A small helical binder meets a bacterial response regulator

This site on a Stenotrophomonas response regulator poses a mixed chemical problem. Aromatic side chains sit beside positively charged arginines and a polar loop, so a binder must cover greasy surface while accommodating charges and hydrogen-bonding groups. Nothing here comes from an assay: structures and outcomes alike are computed.

Target sequence: MPEARPSERNVHRGDDDQIPLPETIVIADANPWVRRELNQHLHPHFGADTIADARSPSEVLQQIADPRCRVLVIDPCMPTIGQTDGIPLLRRVCCLRRDLQILVLARQPQNLLRDKALPRQIAHVCGKNISAAWLRRFIDRALAEAEAA

Starting binder: MDEVIKKLEEFIKIFPETKEEYGIFLKDIKEMEDEKEKKEMIKELIKMIMAQNDKYKETVKALGIDKFLNEN

Computed backbone of the complex, before any changes:
């Protein structure tokens, strides 16, 4: 009985090698409408598999524990009782991942910038009204900087 | 295109609280080499500013910055 020739059908290596690593970018916002809008803007450029969501501070910490995460886009003001500005979460993130590229999207970015207590690791602090084109550009730069490190 | 960048710098002087945020966008714009991309990113910045609040929108119009949105 002739045997099938395994080398002809075994492995597909083509375009899959060009796809960015899964969950390299984490989008963190407590508001599901913001996450949906961000994903709609970012999926065509980066690919859906490249992006992971975080809905809470605990999910942020879980996602960044994986070294595959290189870029965090975060509204640090995630609702919990007694927390208002999100600075403790940002400090915790920076302490745990000194190699992480961090982009902050805030409702009132001037309030965060005025504090000057922000970790130096924070690449940008922008409003949530940032256009998709600008956000994609900043994420592209953050990915490039993460690869150079 | 240099004219609209100068007008955006005047906008920041009128509203100095925007300097740290919008200054980053303007720095990036000035460093762009691709003129087509540069025009598009300026247009996106103008739209962001106009959407922030009515006072910014009216000042963008008063300075004539919004006319750049119609350029090819």
């Amino acid at each position: 009985m002739p045997e099938a020739r395994p080398s002809e059908r075994n492995v597909h290596r083509g375009d899959d090698d060009q796809i960015p690593l899964p969950e390299t970018i984490v989008i963190a916002d407590a508001n599901p409408w913001v996450r949906r809008e961000l994903n709609q803007h970012l999926h065509p450029h980066f690919g859906a598999d490249t992006i992971a969501d975080a809905r809470s501070p605990s999910e942020v910490l879980q996602q960044i524990a994986d070294p595959r995460c290189r870029v965090l886009v975060i509204d640090p003001c995630m609702p919990t009782i007694g927390q208002t500005d999100g600075i403790p979460l940002l400090r915790r993130v920076c302490c745990l991942r000194r190699d992480l590229q961090i982009l902050v999207l805030a409702r009132q970015p001037q309030n965060l910038l005025r504090d000057k207590a922000l970790p130096r690791q924070i690449a940008h602090v922008c409003g949530k009204n940032i256009s998709a084109a600008w956000l994609r550009r900043f994420i592209d730069r953050a990915l490039a900087e993460a690869e150079a490190a | 295109m240099d004219e609209v960048i100068k007008k955006l710098e005047e906008f920041i002087k009128i509203f100095p609280e925007t300097k740290e945020e919008y200054g980053i966008f303007l720095k990036d714009i000035k460093e762009m080499e691709d003129e087509k991309e540069k025009k598009e990113m300026i247009k996106e910045l103008i739209k962001m500013i106009m959407a922030q609040n009515d006072k910014y929108k009216e000042t963008v119009k008063a300075l004539g910055i919004d006319k750049f949105l119609n350029e090819n």

Residues numbered above 100 belong to the target; the rest, including every substitution, belong to the 72-residue binder, which docks mainly through its second and third helices. Each step starts from the incumbent, the best design so far, and is compared with it.

Q: Are E to D at position 44 and M to K at 48 likely to reinforce the interaction?

A: No, likely badly undermined, with no reliable docked structure. On the third helix, E44 rests against S131, while M48 lies against I130, S131 and W134. Lysine may bring charge into a greasy spot, though the substitutions are not separated.

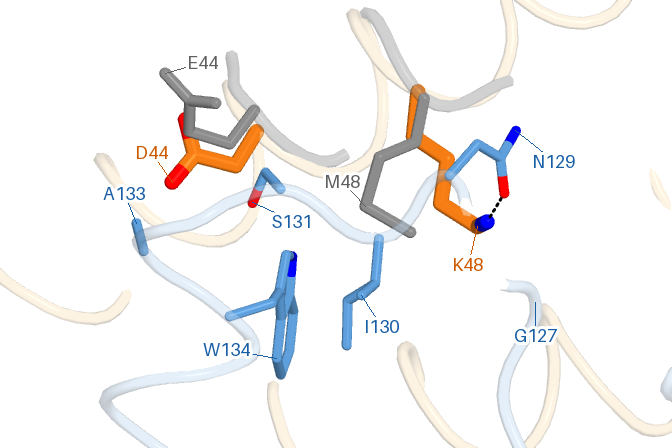
Substitutions at binder positions 44 and 48 near target I130, S131 and W134, with old side chains gray, new ones orange and target residues blue. Throughout, dashed lines are the polar contacts of just the one model drawn; some don't hold up in repeat predictions, and the text doesn't count them.

Q: Does E to D at position 21 make a better or worse binder?

A: A worse one, by prediction. From the second helix, E21 touches P109 and C126 and hydrogen-bonds to Q110 and the G127 backbone. Aspartate keeps the charge but only grazes this patch, suggesting that reach matters.

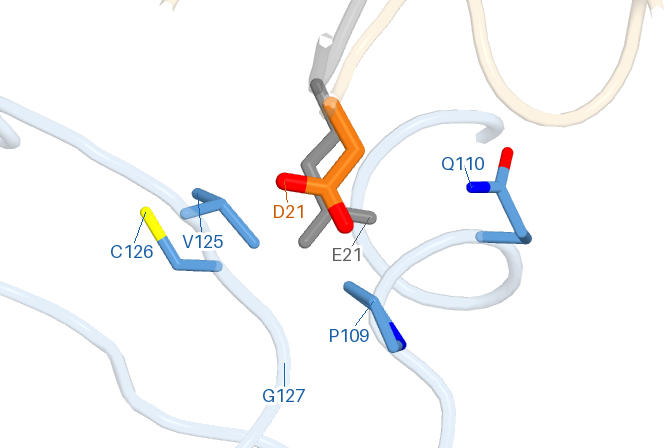
E to D at position 21, near target P109, Q110 and G127.

Q: Is binding lower or higher after D to Q at position 28, E to D at 44, L to F at 45 and M to R at 48?

A: Predicted to be much lower, and docking becomes uncertain. D28 can no longer form salt bridges with R137 and R141, and position 48 again takes a positive charge. Either could be responsible.

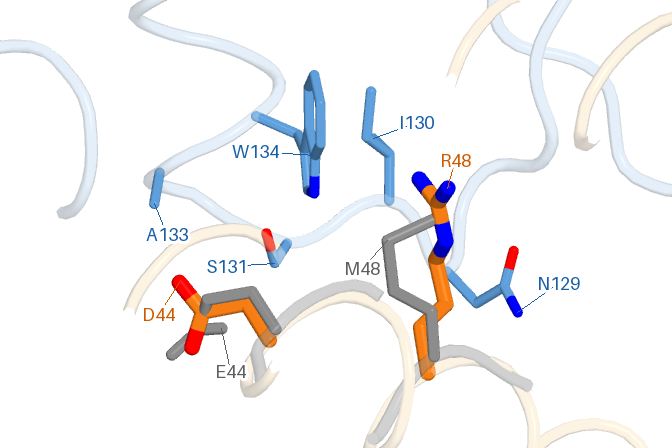
Substitutions at 44 and 48, overlaid on the earlier pose near target S131 and W134.

Q: With I to V at position 24 and A to G at 51, is the variant better, worse or the same?

A: Better, as modelled, and it becomes the incumbent. The smaller V24 keeps F138 but loses H124, while G51 brushes N129. These contacts do not explain the gain.

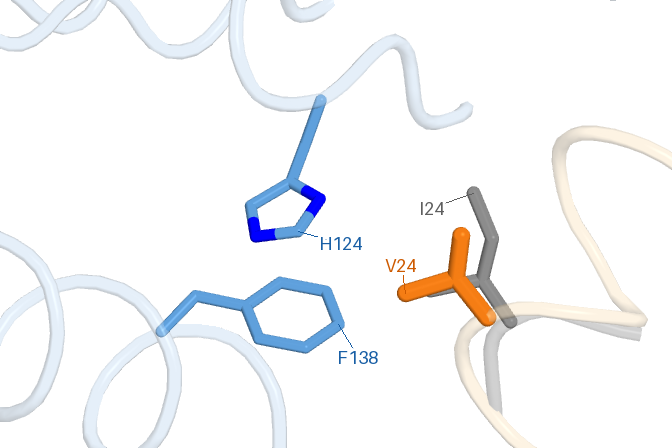
I to V at position 24, near target H124 and F138.

Q: Does the binder hold more tightly with E to Q at position 17 and E to K at 21?

A: Seemingly not; its predicted grip loosens sharply, leaving no dependable placement. E17 lies against Q110. Lysine at 21 cannot accept glutamate's hydrogen bonds, a plausible cause.

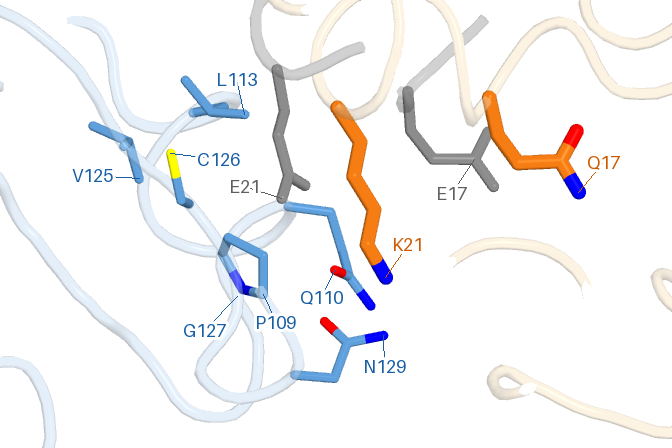
Substitutions at 17 and 21, near target Q110 and G127.

Q: Briefly: E to Y at position 20, and binding?

A: Expected to impair it. Tyrosine keeps the contact with L113 but gives up the incumbent's salt bridge to K116, and V24 loses F138. The ring apparently offers too little in exchange.

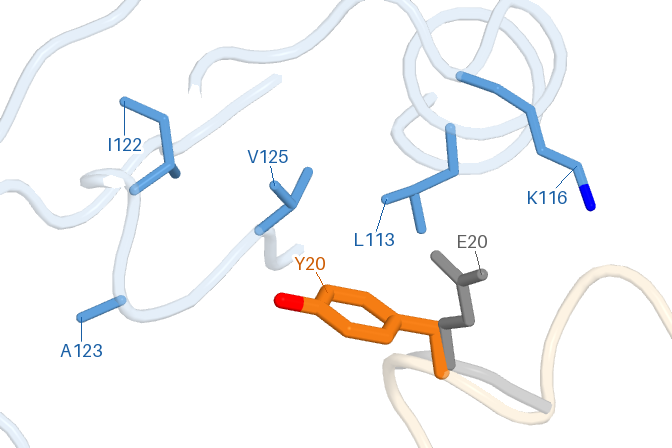
E to Y at position 20, near target L113 and K116.

Q: Are E to I at position 21, F to L at 25, M to I at 48 and Q to S at 52 likely to reinforce the interaction?

A: No, likely severely undermined, with no trustworthy complex. Isoleucine cannot supply the side-chain hydrogen bonds of E21. F25, which nestles among C126, I130, W134 and F138, changes too, so blame cannot be assigned.

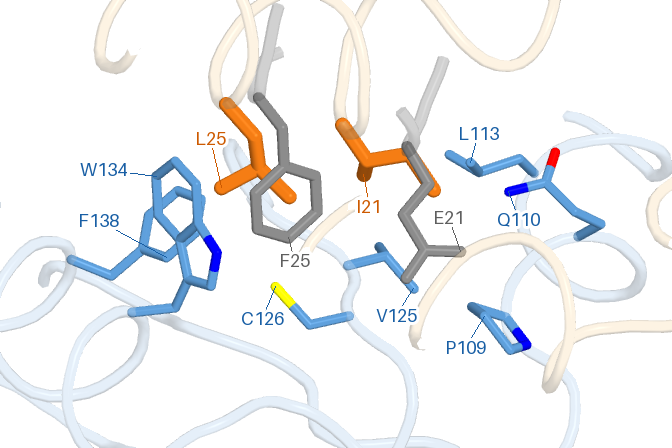
Substitutions at 21 and 25, near target Q110, C126 and W134.

Q: Do T to S at position 18, Y to T at 22, I to L at 29 and G to T at 51 make a better or worse binder?

A: A worse one, computationally. Leucine preserves the W134 contact, and the other positions were marginal. Elsewhere, E21 loses P109 and its bond to Q110, and V24 loses F138, hinting at an indirect shift.

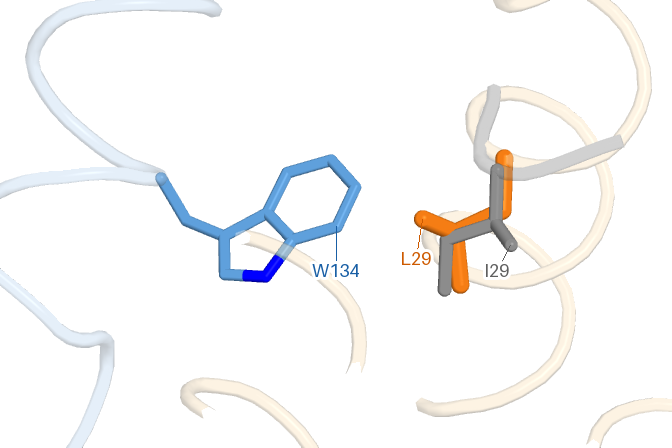
I to L at position 29, beside target W134.

Q: Is binding lower or higher after D to I at position 28, M to Q at 32, E to L at 37 and Y to H at 56?

A: Far lower in the prediction, without a credible docking. D28 and E37 both pair with R137, and the loop residue M32 leans on W134 and R137. Removing the acids probably strands the arginine.

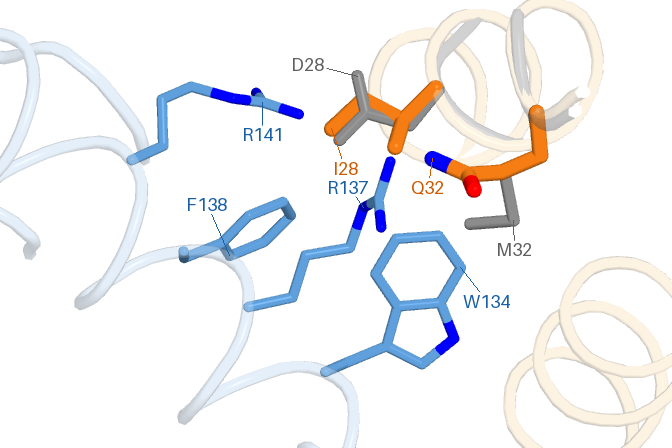
Substitutions at 28 and 32, overlaid on the earlier pose near target W134 and R137.

Q: Is the variant with F to Q at position 25 better, worse or the same?

A: Predicted better, so it takes over. Glutamine keeps W134 and F138 but loses C126 and I130. Meanwhile Y56 settles against Q110 and M32 leaves W134. The contacts give no clear reason, but a ring is evidently optional here.

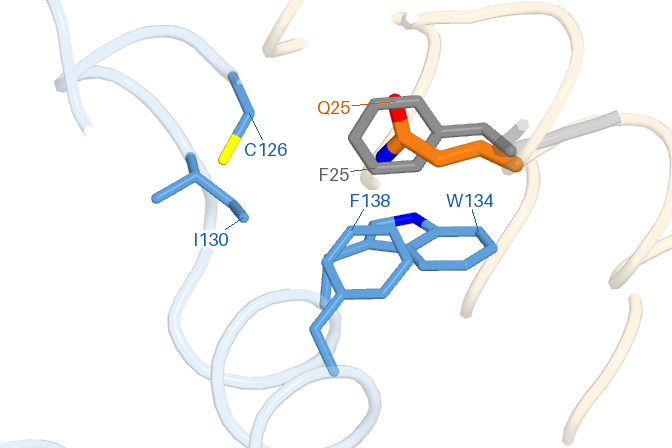
F to Q at position 25, near target W134 and F138.

Q: Does the binder hold more tightly with E to Q at position 17, E to V at 20, I to G at 29 and E to Q at 40?

A: Seemingly not; the modelled grip is far looser and the placement unreliable. Glycine removes the side chain touching W134 and may destabilize the helix, while several negative charges also disappear.

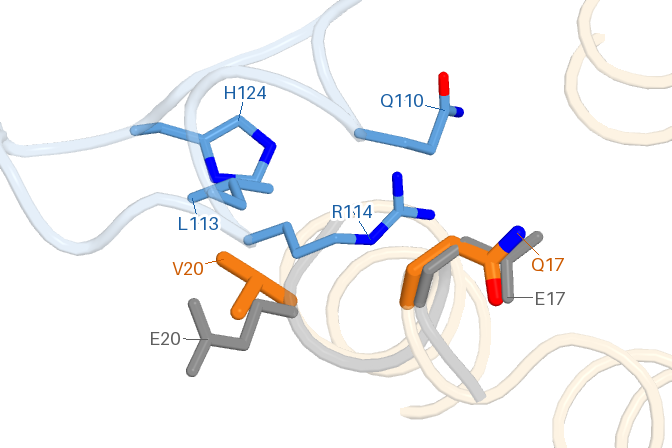
Substitutions at 17 and 20, overlaid on the earlier pose near target Q110 and L113.

Q: Briefly: Q to F at position 25 plus K to R at 38, and binding?

A: Predicted to impair it. F25 regains C126 and I130, and position 38 stays clear of the target. This agrees with the earlier preference for glutamine, despite its smaller footprint.

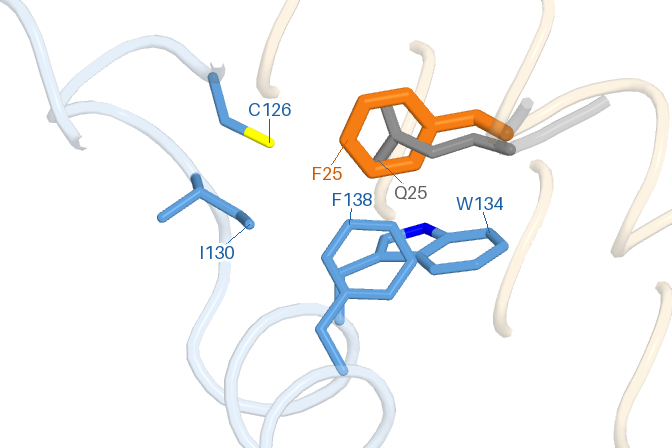
Q to F at position 25, near target C126, I130, W134 and F138.

Q: Are Q to F at position 25, E to D at 44, Q to R at 52 and D to P at 54 likely to reinforce the interaction?

A: Yes, likely reinforced, giving a new incumbent. D44 adds a hydrogen bond to S131. R52 trades a bond to the R107 backbone for contact with P109 and a bond to Q110, which E21 relinquishes. P54 makes no steady contact. Since restoring F25 did not help before, the gain probably comes from the other substitutions.

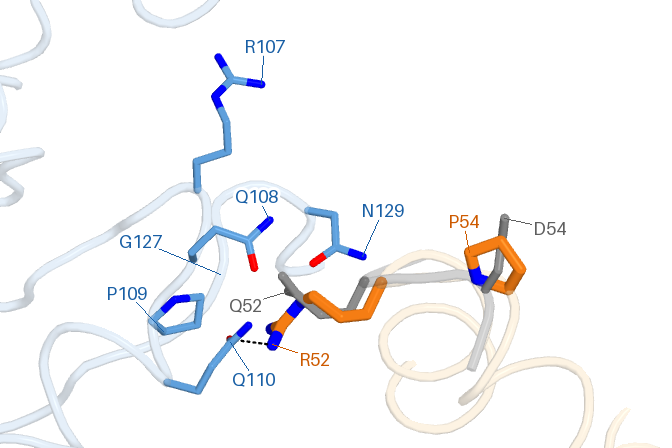
Substitutions at 52 and 54, near target R107, P109 and Q110.

Q: Do V to I at position 24, D to E at 44, G to A at 51 and P to D at 54 make a better or worse binder?

A: A worse one, as computed. Position 24 touches H124 either way, but the longer E44 loses the hydrogen bond to S131. That may matter, although these reversions come together.

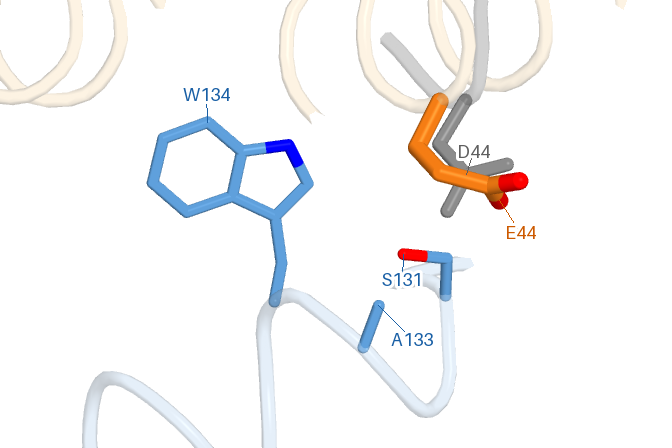
D to E at position 44, near target S131.

Q: Is binding lower or higher after F to T at position 25?

A: Expected to be far lower, with no convincing bound arrangement. Polarity alone seems an unlikely cause, since glutamine was tolerated. Short, branched threonine may fail to reach W134 and F138, and it suits helices poorly.

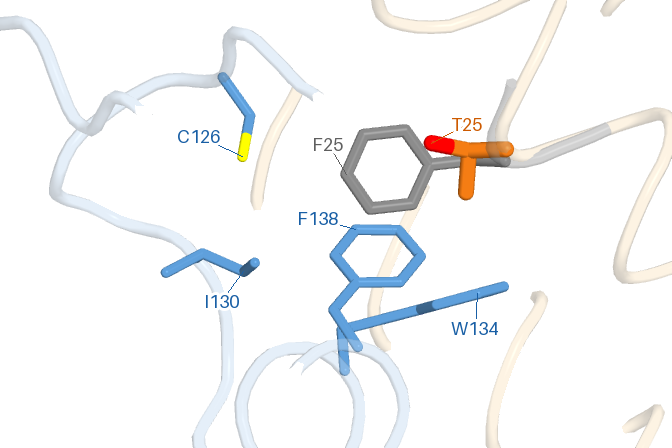
F to T at position 25, overlaid on the earlier pose near target W134 and F138.

Q: With E to Q at position 20, I to V at 29, M to F at 41 and R to K at 52, is the variant better, worse or the same?

A: Worse, by prediction. V29 keeps W134, and F41 keeps methionine's contacts with A133, W134 and R137. Q20 loses the K116 salt bridge, and K52 leaves P109 and Q110 for the R107 backbone. The cause is not isolated.

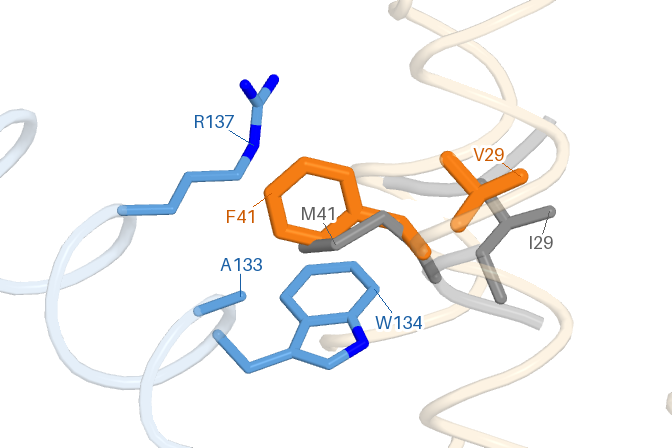
Substitutions at 29 and 41, near target A133, W134 and R137.

Q: Does the binder hold more tightly with F to W at position 25 and D to S at 28?

A: Seemingly not; its computed grip weakens drastically and docking is doubtful. Tryptophan may crowd the aromatic patch, and serine cannot form salt bridges with R137 and R141.

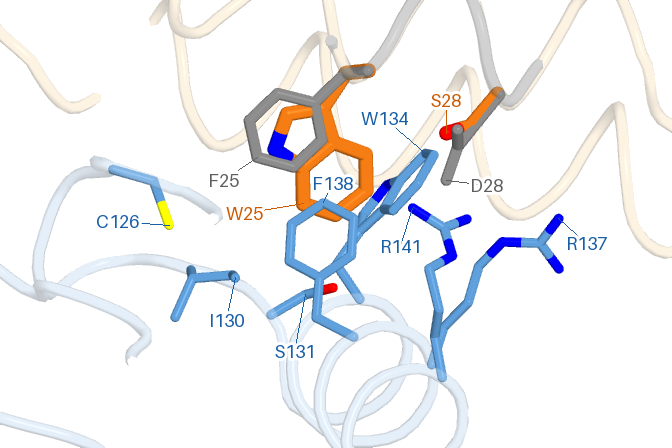
Substitutions at 25 and 28, overlaid on the earlier pose near target W134, R137 and R141.

Q: Briefly: E to W at position 21 plus I to M at 29, and binding?

A: Predicted to impair it severely, with no settled fit. Methionine keeps position 29 greasy, so the likelier problem is a bulky ring replacing the acid that bonds to the G127 backbone.

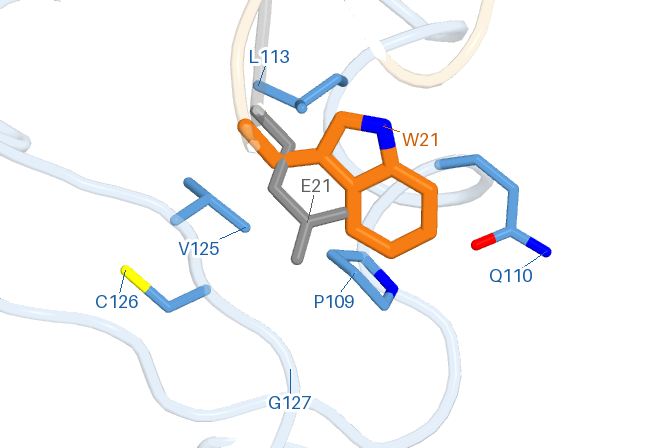
E to W at position 21, near target P109, C126 and G127.

Q: Are E to Q at position 20 and F to Y at 25 likely to reinforce the interaction?

A: No, likely left about as is, and the incumbent stays. Q20 loses the K116 salt bridge, Y25 retains only W134 and F138, and M48 gains S131 and W134. That salt bridge therefore looks dispensable in this setting.

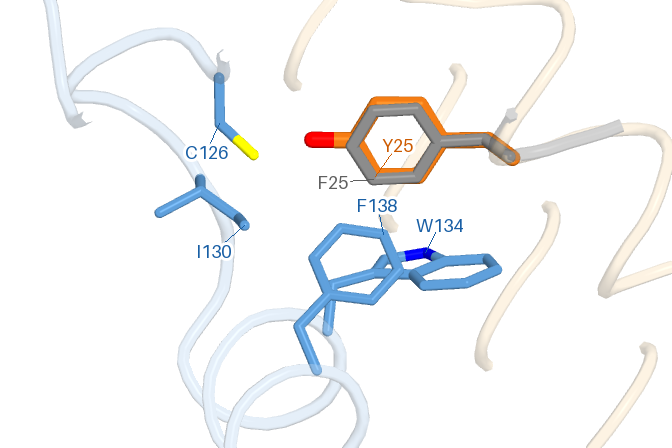
F to Y at position 25, near target W134 and F138.

The best design carries I to V at position 24, E to D at 44, A to G at 51, Q to R at 52 and D to P at 54. It is predicted to bind far better than the start, with a confidently modelled interface.

Final binder: MDEVIKKLEEFIKIFPETKEEYGVFLKDIKEMEDEKEKKEMIKDLIKMIMGRNPKYKETVKALGIDKFLNEN

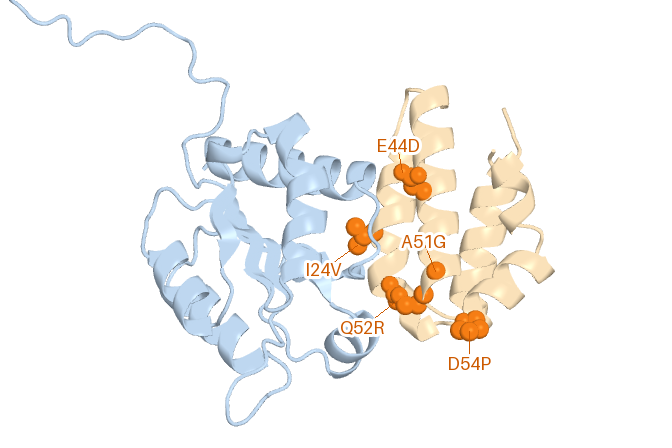
The final complex, with the target pale blue, the binder pale orange and side chains that differ from the start as orange spheres.

The predictions favor a binder that surrounds target W134 with nonpolar side chains at 29, 32 and 41, keeps methionine at 48 against N129 and I130, and offers acids at 28 and 37 to the neighboring arginines. Position 25 needs to reach W134 and F138: phenylalanine, glutamine and tyrosine all can. At the polar edges, they favor glutamate at 21 for the G127 backbone and, on evidence from combined substitutions, aspartate at 44 for S131 and arginine at 52 for Q110. They argue against shortening or replacing E21, tyrosine at 20 and threonine at 25. With less certainty, they also discourage positive charge at 48 and removing the acid at 28.